User: The target is the bacterial bifunctional deaminase-reductase C-terminal domain-containing protein from Methylopila.

Target sequence: MPHIIYYAATSLDGRLAGPGDALAFLEALADPESYGDDAFEPFFDTVDAIVMGAKTFAVLQAAILADEADGWPYGDRRTIVMTRKDRIAPMAGAEVEAFAGTPRELAEALDAAGSGRVWLAGGGRLAGAFFDDDLVDEIVLTLVPTILGEGPALAEGSGIPLRDFGLKGATQGANSVALRYVRLR

Starting nanobody sequence: EVQLVESGGGLVQAGGSLRLSCAASGFTVSLKNPTWYRQAPGKEREWVAAIRQPVYIFYADSVKGRFTISRDNSKNTVYLQMNSLKPEDTAVYYCNVRYYDSSNNRRNYWGQGTQVTVSS

A model of the two together, with the target as the first chain:
Amino acid sequence: MPHIIYYAATSLDGRLAGPGDALAFLEALADPESYGDDAFEPFFDTVDAIVMGAKTFAVLQAAILADEADGWPYGDRRTIVMTRKDRIAPMAGAEVEAFAGTPRELAEALDAAGSGRVWLAGGGRLAGAFFDDDLVDEIVLTLVPTILGEGPALAEGSGIPLRDFGLKGATQGANSVALRYVRLR
Amino acid sequence: EVQLVESGGGLVQAGGSLRLSCAASGFTVSLKNPTWYRQAPGKEREWVAAIRQPVYIFYADSVKGRFTISRDNSKNTVYLQMNSLKPEDTAVYYCNVRYYDSSNNRRNYWGQGTQVTVSS
């Protein structure tokens, strides 16, 4: 089975975004020196495949197009979009594919393909489904120093079983902290 | 070795526009966490625009709505489009990238800067 890492940033109250998927709060609050997720590059260099939900992919695609970038920021790193749709909109330079199965089915397919380390990029509903199947081995979480009160949660779903994680590291920035938790099995 | 080279500065009248470029070598084209800074004579260096992975973008209040940061992964280059320039935008503009070196130490890499002068 692949090693699946949920790598994300949230507000202090566990929100991935504001109401309506708004990311404007990052702009208003973050000094880039204070927010800086400098740990992402070393993490990403270890990643064999990326998994995200359809909504997360759409938000990312729209943000990239609005910034007039030529292409996908993750190069040819295999990216799976969890969706029931037959196809997804292509991105130039991206290795993106749709997958209509369950999280467990995807994990089995990735294992068979030799993908050792997988970045679960979100969002909260997809992450909740991965937690429900006990597929997440590691959580890396950056806490942004604000409260949102509403918006998409870090993990969403009903009846997700309690899953124990052990704290393996904490890295303090100026006004943020990055936490690393590993699944206790 | 990591190198950052800024270009595109110059003299421009108030209300005008300039596009700054930061060409990078020695690391991947995605330019992990680039930041544009500026330093006016006698002042502390201040950030003006930044990209943070995966696609987060930040602007200082003084430049919001006038400046746009972007990147071109195929050219390994970051841009700063500066519109509606004001005399207070006069400064040396620097490109900065935070990077983990081969010994896994966090480093800050700076270009040599490009001068922007906005006349009234």

Reply: All structures and binding changes described here are computational predictions, not experimental observations.

User: What does S30Y do in the first trial?

Reply: S30Y is predicted to be neutral. With either serine or the much larger tyrosine at this CDR1 position, the nanobody cannot be placed reliably on the target, so there are no contacts to compare. The starting design remains the running best.

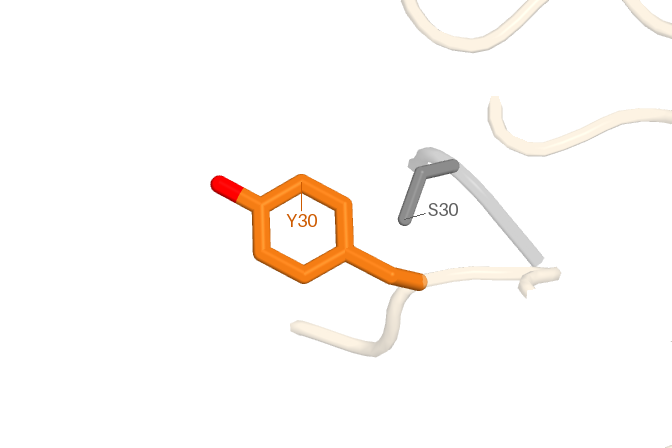
S30Y, with the old binder laid onto the new pose, the old side chain gray and the new one orange; target residues, blue in close-ups, are too distant to be drawn. Throughout, dashed lines are the polar contacts of just the one model drawn; the description keeps to bonds found in a majority of the models.

User: What about Q53G with V55F, both in CDR2?

Reply: The pair is predicted to be harmful and is dropped. It removes a polar side chain and enlarges a hydrophobic one, but the binding mode is uncertain before and after, so contacts cannot say why.

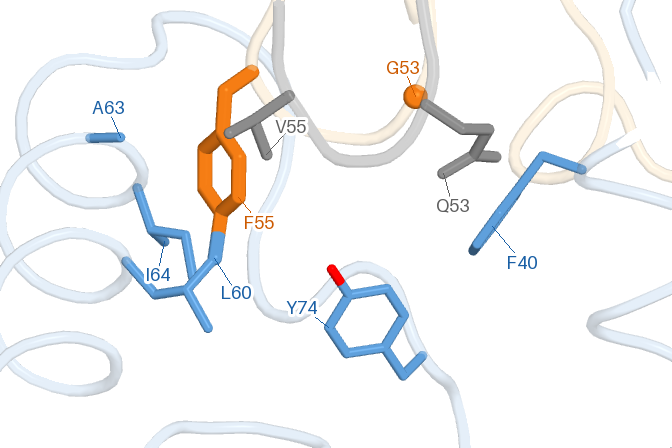
Q53G and V55F, with target Phe40, Leu60, Ala63, Ile64 and Tyr74.

User: And Y100V with R106Y in CDR3?

Reply: These substitutions are predicted to be harmless, though they bring no gain. Moving a tyrosine along the loop and giving up a positive charge leaves the placement unresolved. The starting design stays.

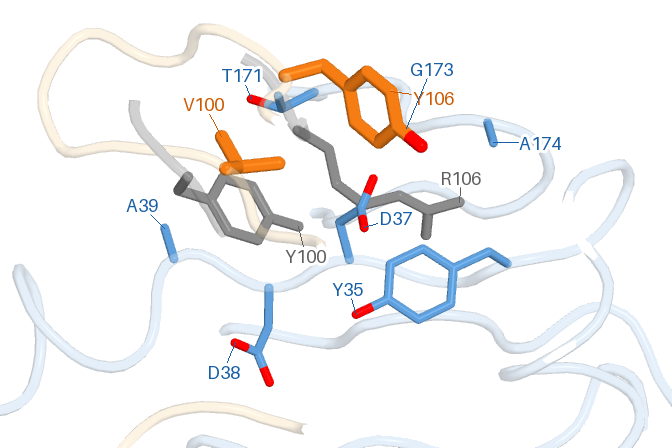
Y100V and R106Y, with the old binder laid onto the new pose, near target Tyr35, Asp37, Asp38, Ala39 and Thr171.

User: How does S30V with R98K fare?

Reply: This variant is inferior by the score and is set aside. CDR1 loses a hydroxyl and CDR3 exchanges one basic residue for another, with no dependable interface to explain the decline.

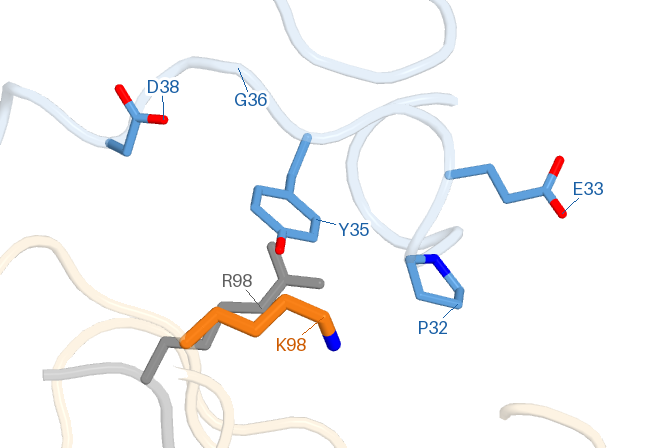
R98K, with target Pro32, Glu33, Tyr35, Gly36 and Asp38.

User: What happens with Q53L and F58D?

Reply: The result is expected to be a weaker binder than the starting design, which is retained. In CDR2, an amide becomes a hydrocarbon and an aromatic ring becomes an acid. Neither design has a trustworthy pose, so the cause stays open.

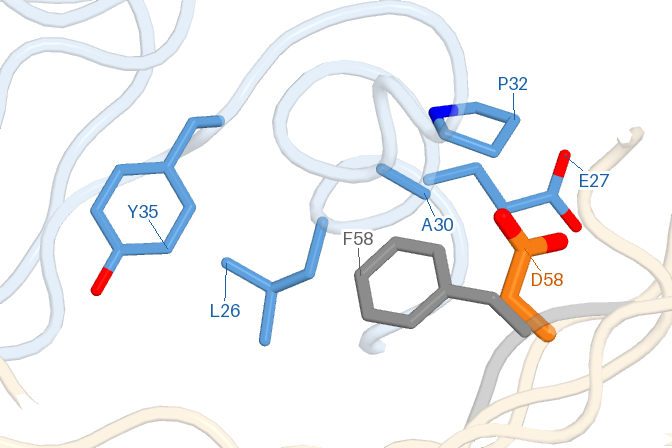
F58D, with target Leu26, Glu27, Ala30, Pro32 and Tyr35.

User: And Q53P with Y99D?

Reply: Together they are predicted to be neutral. Proline restricts the CDR2 backbone and aspartate adds negative charge to CDR3, but the nanobody still finds no clear site. The running best is unchanged.

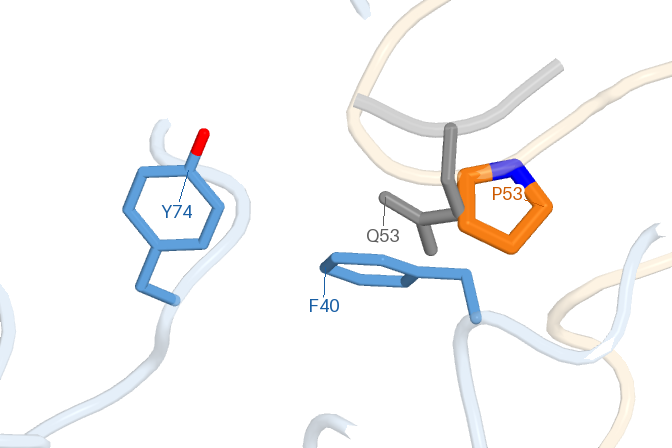
Q53P, with target Phe40 and Tyr74.

User: What does the trial of K32N with V55F show?

Reply: This pair is predicted to be highly beneficial and gives the new running best. A defined interface now appears. In CDR1, binder Asn32 hydrogen-bonds to target Glu41, while in CDR2, binder Phe55 rests against target Leu60 and Ala63, both helical residues.

An amide can donate a hydrogen bond to a carboxylate, and a phenyl ring can cover more nonpolar surface than valine, so both plausibly contribute. Neither is tested alone. V55F also belongs to the unfavorable pair with Q53G, so Phe55 does not secure the pose in every setting.

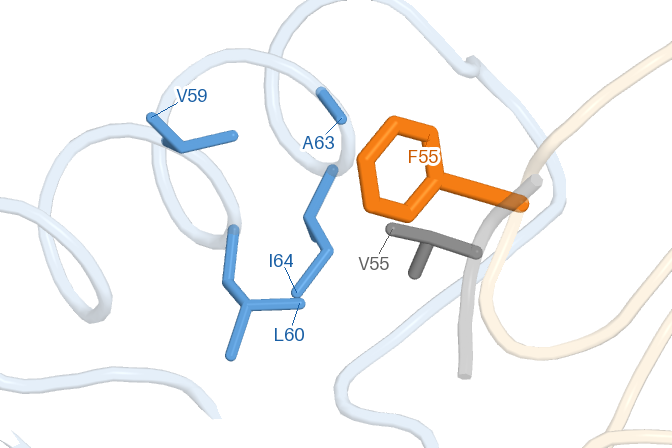
V55F, with target Val59, Leu60, Ala63 and Ile64.

User: From that design, what do N32K and R98T do?

Reply: They are predicted to be severely deleterious and are not kept. In the running best, binder Asn32 bonds to target Glu41 and binder Arg98 only grazes target Asp37. After the change, the pose is no longer reliable.

Lysine might seem a natural partner for glutamate, but it may be too long for a spot that suits asparagine. Removing arginine's charge near an acidic loop could also matter, and this trial cannot separate the two.

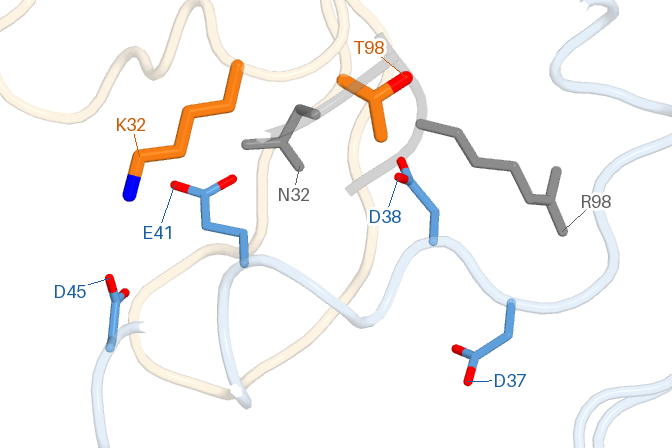
N32K and R98T, with target Asp37, Asp38, Glu41 and Asp45.

User: How about L31F with R106Y?

Reply: This variant is far inferior by the score, so the running best stands. Binder Leu31, in CDR1, nestles among target Phe40, Glu41, Phe44 and Tyr74, and binder Arg106 lies against target Asp37. With both replaced, no clear binding mode remains. Crowding of the largely aromatic pocket and loss of a complementary charge are both possible causes.

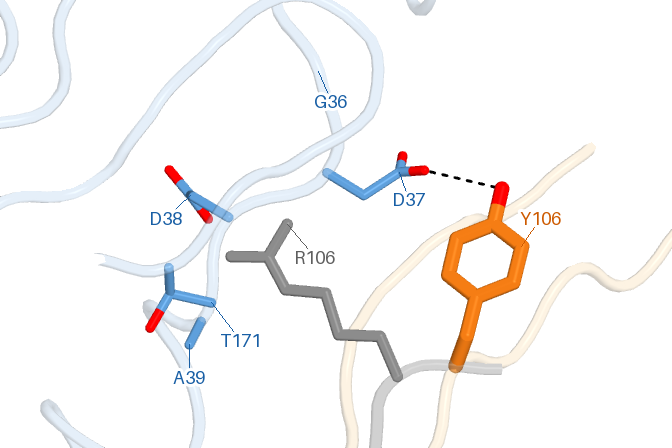
R106Y, with target Gly36, Asp37, Asp38, Ala39 and Thr171.

User: What is the effect of L31G with N32K?

Reply: A much weaker binder is expected, and the pair is discarded. The placement again becomes uncertain. Glycine has no side chain to fill the pocket that binder Leu31 occupies, and lysine replaces the amide that bonds to target Glu41. Both trials that restore Lys32 do badly, which casts suspicion on it, but each includes a second substitution.

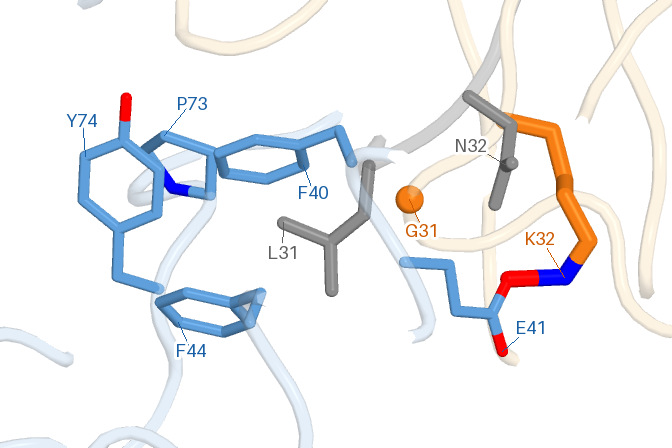
L31G and N32K, with target Phe40, Glu41, Phe44, Pro73 and Tyr74.

User: And L31F by itself?

Reply: Alone, L31F is predicted to be very harmful, so leucine stays. Its packing against target Phe40, Glu41, Phe44 and Tyr74 gives way to an unresolved pose. This substitution is therefore enough to cause a large loss without R106Y.

Phenylalanine is hydrophobic too, so the likely problem is fit: a pocket lined with aromatic rings need not have room for another. Taken with the less clear-cut glycine trial, this suggests a preference for leucine's size and branched shape.

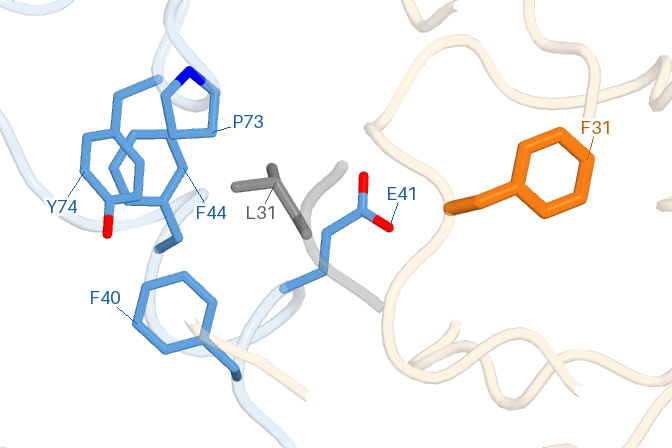
L31F, with the variant laid onto the earlier design's pose, among target Phe40, Glu41, Phe44, Pro73 and Tyr74.

User: What do P54I and F55M do in CDR2?

Reply: The combination is predicted to be deleterious and is not carried forward. Binder Pro54 touches target Leu60 and Pro73, whereas isoleucine there touches Phe40 and Pro73. Binder Met55 keeps the contact with target Leu60, trades Ala63 for Ala69 and Pro73, and forms a backbone-to-backbone hydrogen bond with target Asp70.

Elsewhere, binder Arg52 gains a hydrogen bond to the backbone of target Ala30, and binder Tyr100 meets target Asp37 and Asp38. However, binder Leu31 loses target Tyr74, and binder Gln53 loses target Phe40. Replacing two rings with more flexible residues may disturb the hydrophobic packing by more than the new contacts repay.

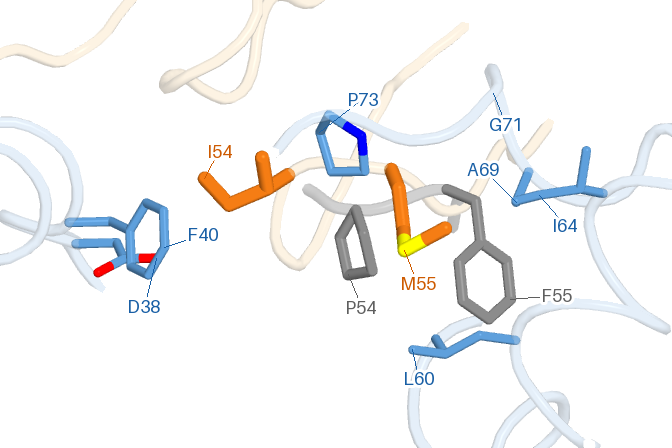
P54I and F55M, with target residues including Phe40, Leu60, Ala69 and Pro73.

User: How does R52L with Y100H compare?

Reply: It is predicted to be neutral, leaving the running best as it is. In CDR2, binder Arg52 only brushes target Leu29, Asp31 and Tyr35, while leucine settles against the nonpolar Leu26, Leu29 and Ala30 of the target. In CDR3, binder His100 preserves tyrosine's contacts with target Ala39 and Pro42, and adds packing and a hydrogen bond to target Asp37.

The contacts look richer, so they do not explain the lack of gain. The cost of stripping water from polar groups may offset some of the benefit.

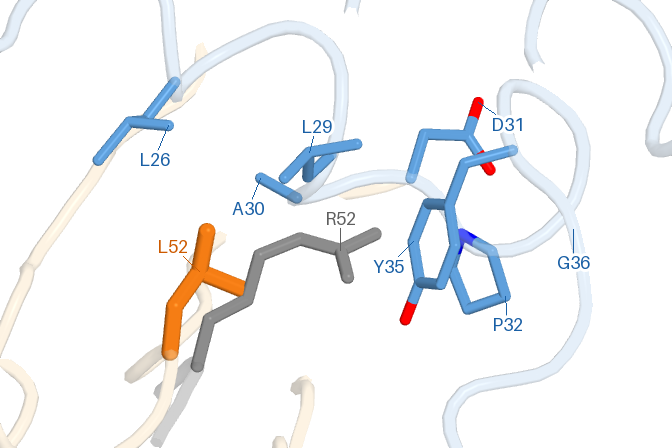
R52L, with target residues including Leu26, Leu29, Ala30, Asp31 and Tyr35.

User: What about F58L alone?

Reply: F58L is predicted to be helpful and joins the running best. Binder Phe58, in CDR2, lies against target Leu26, Glu27 and Ala30, whereas leucine sits on target Pro32.

The effects spread. Binder Asn33 gains a hydrogen bond to the backbone of target Asp37, binder Tyr37 bonds to target Glu33, and binder Ala50 meets target Pro32. Meanwhile, binder Trp47 leaves target Ala30, and binder Arg106 leaves target Asp37. The gain belongs to this single substitution, probably because a smaller hydrophobic side chain lets the surfaces settle differently. Aspartate, tried here earlier with Q53L, is smaller too, but is charged and poorly suited to such packing.

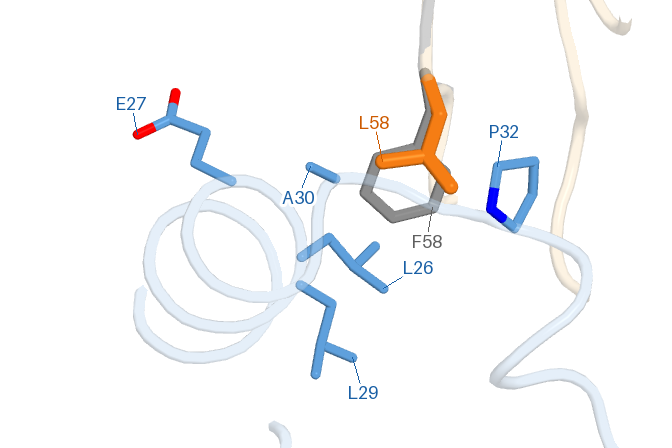
F58L, with target Leu26, Glu27, Leu29, Ala30 and Pro32.

User: And R52S with Y99L?

Reply: This variant is superior by the score and becomes the running best. In the Leu58 design, binder Arg52 contacts target Pro32 and hydrogen-bonds to the backbones of target Pro32 and Tyr35. Serine simply rests against that Tyr35. In CDR3, binder Tyr99 packs and hydrogen-bonds with target Glu41, whereas leucine only skims target Asp38.

Binder Tyr37 also loses its bond to target Glu33, but binder Arg98 now lies against Glu33 and bonds to the backbone of target Pro32. Shrinking residue 52 may make room for Arg98 to take over there, although neither substitution is isolated.

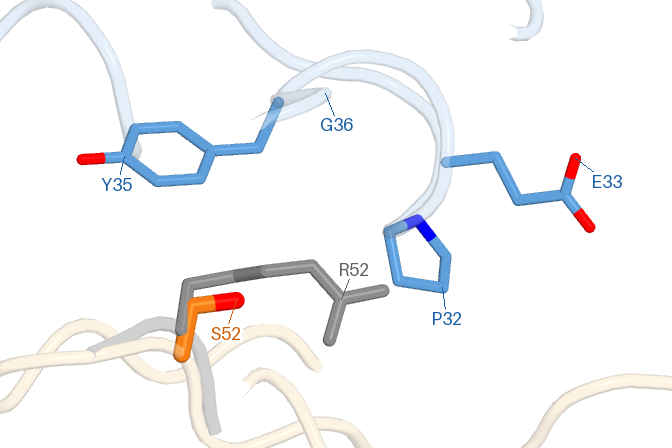
R52S, with target Pro32, Glu33, Tyr35 and Gly36.

User: Which design is best overall?

Reply: It is the one carrying K32N, R52S, V55F, F58L and Y99L. It is expected to be a far stronger binder than the starting design, and its interface is predicted with confidence.

Final sequence: EVQLVESGGGLVQAGGSLRLSCAASGFTVSLNNPTWYRQAPGKEREWVAAISQPFYILYADSVKGRFTISRDNSKNTVYLQMNSLKPEDTAVYYCNVRLYDSSNNRRNYWGQGTQVTVSS

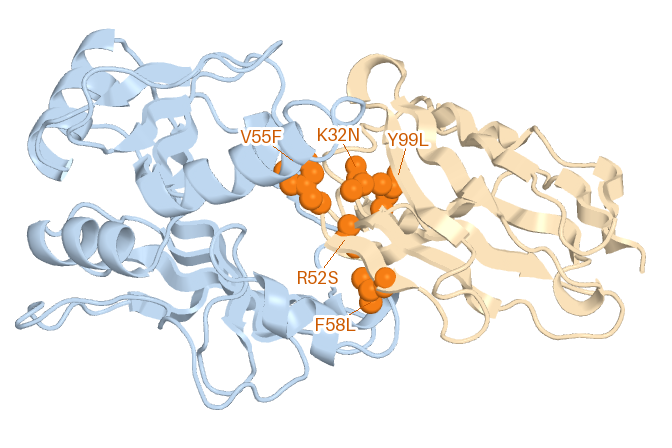
The whole final complex, with the target pale blue, the binder pale orange and the side chains that differ from the start as orange spheres.

User: What does this target want from a binder?

Reply: The predictions favor a closely fitted hydrophobic center. Binder Leu31 sits among target Phe40, Phe44 and Tyr74, while binder Pro54 and Phe55 together cover target Leu60, Ala63 and Pro73. Binder Tyr56 extends the packing to target Ala22 and Leu26, and binder Trp47 and Ala50 meet target Pro32, though these three are never varied.

Around that center, they favor hydrogen-bond donors and positive charges facing the target's acids. Binder Thr28 and Asn32 bond to target Glu41, and binder Asn33 and Gln53 to target Asp37. Binder Arg98 and Arg106 form salt bridges with target Asp38, which binder Tyr100 also touches, and the binder's framework Arg71 and Asn73 engage target Asp70. Most of these roles are read from the modelled structure rather than from single substitutions.

They also favor modest size, with leucine at binder position 58 and Ser52 paired with Leu99. The clearest thing to avoid is phenylalanine at binder position 31. On the evidence of paired substitutions only, the predictions also disfavor glycine at 31, lysine at 32, replacing Arg98, and exchanging Pro54 and Phe55 for isoleucine and methionine.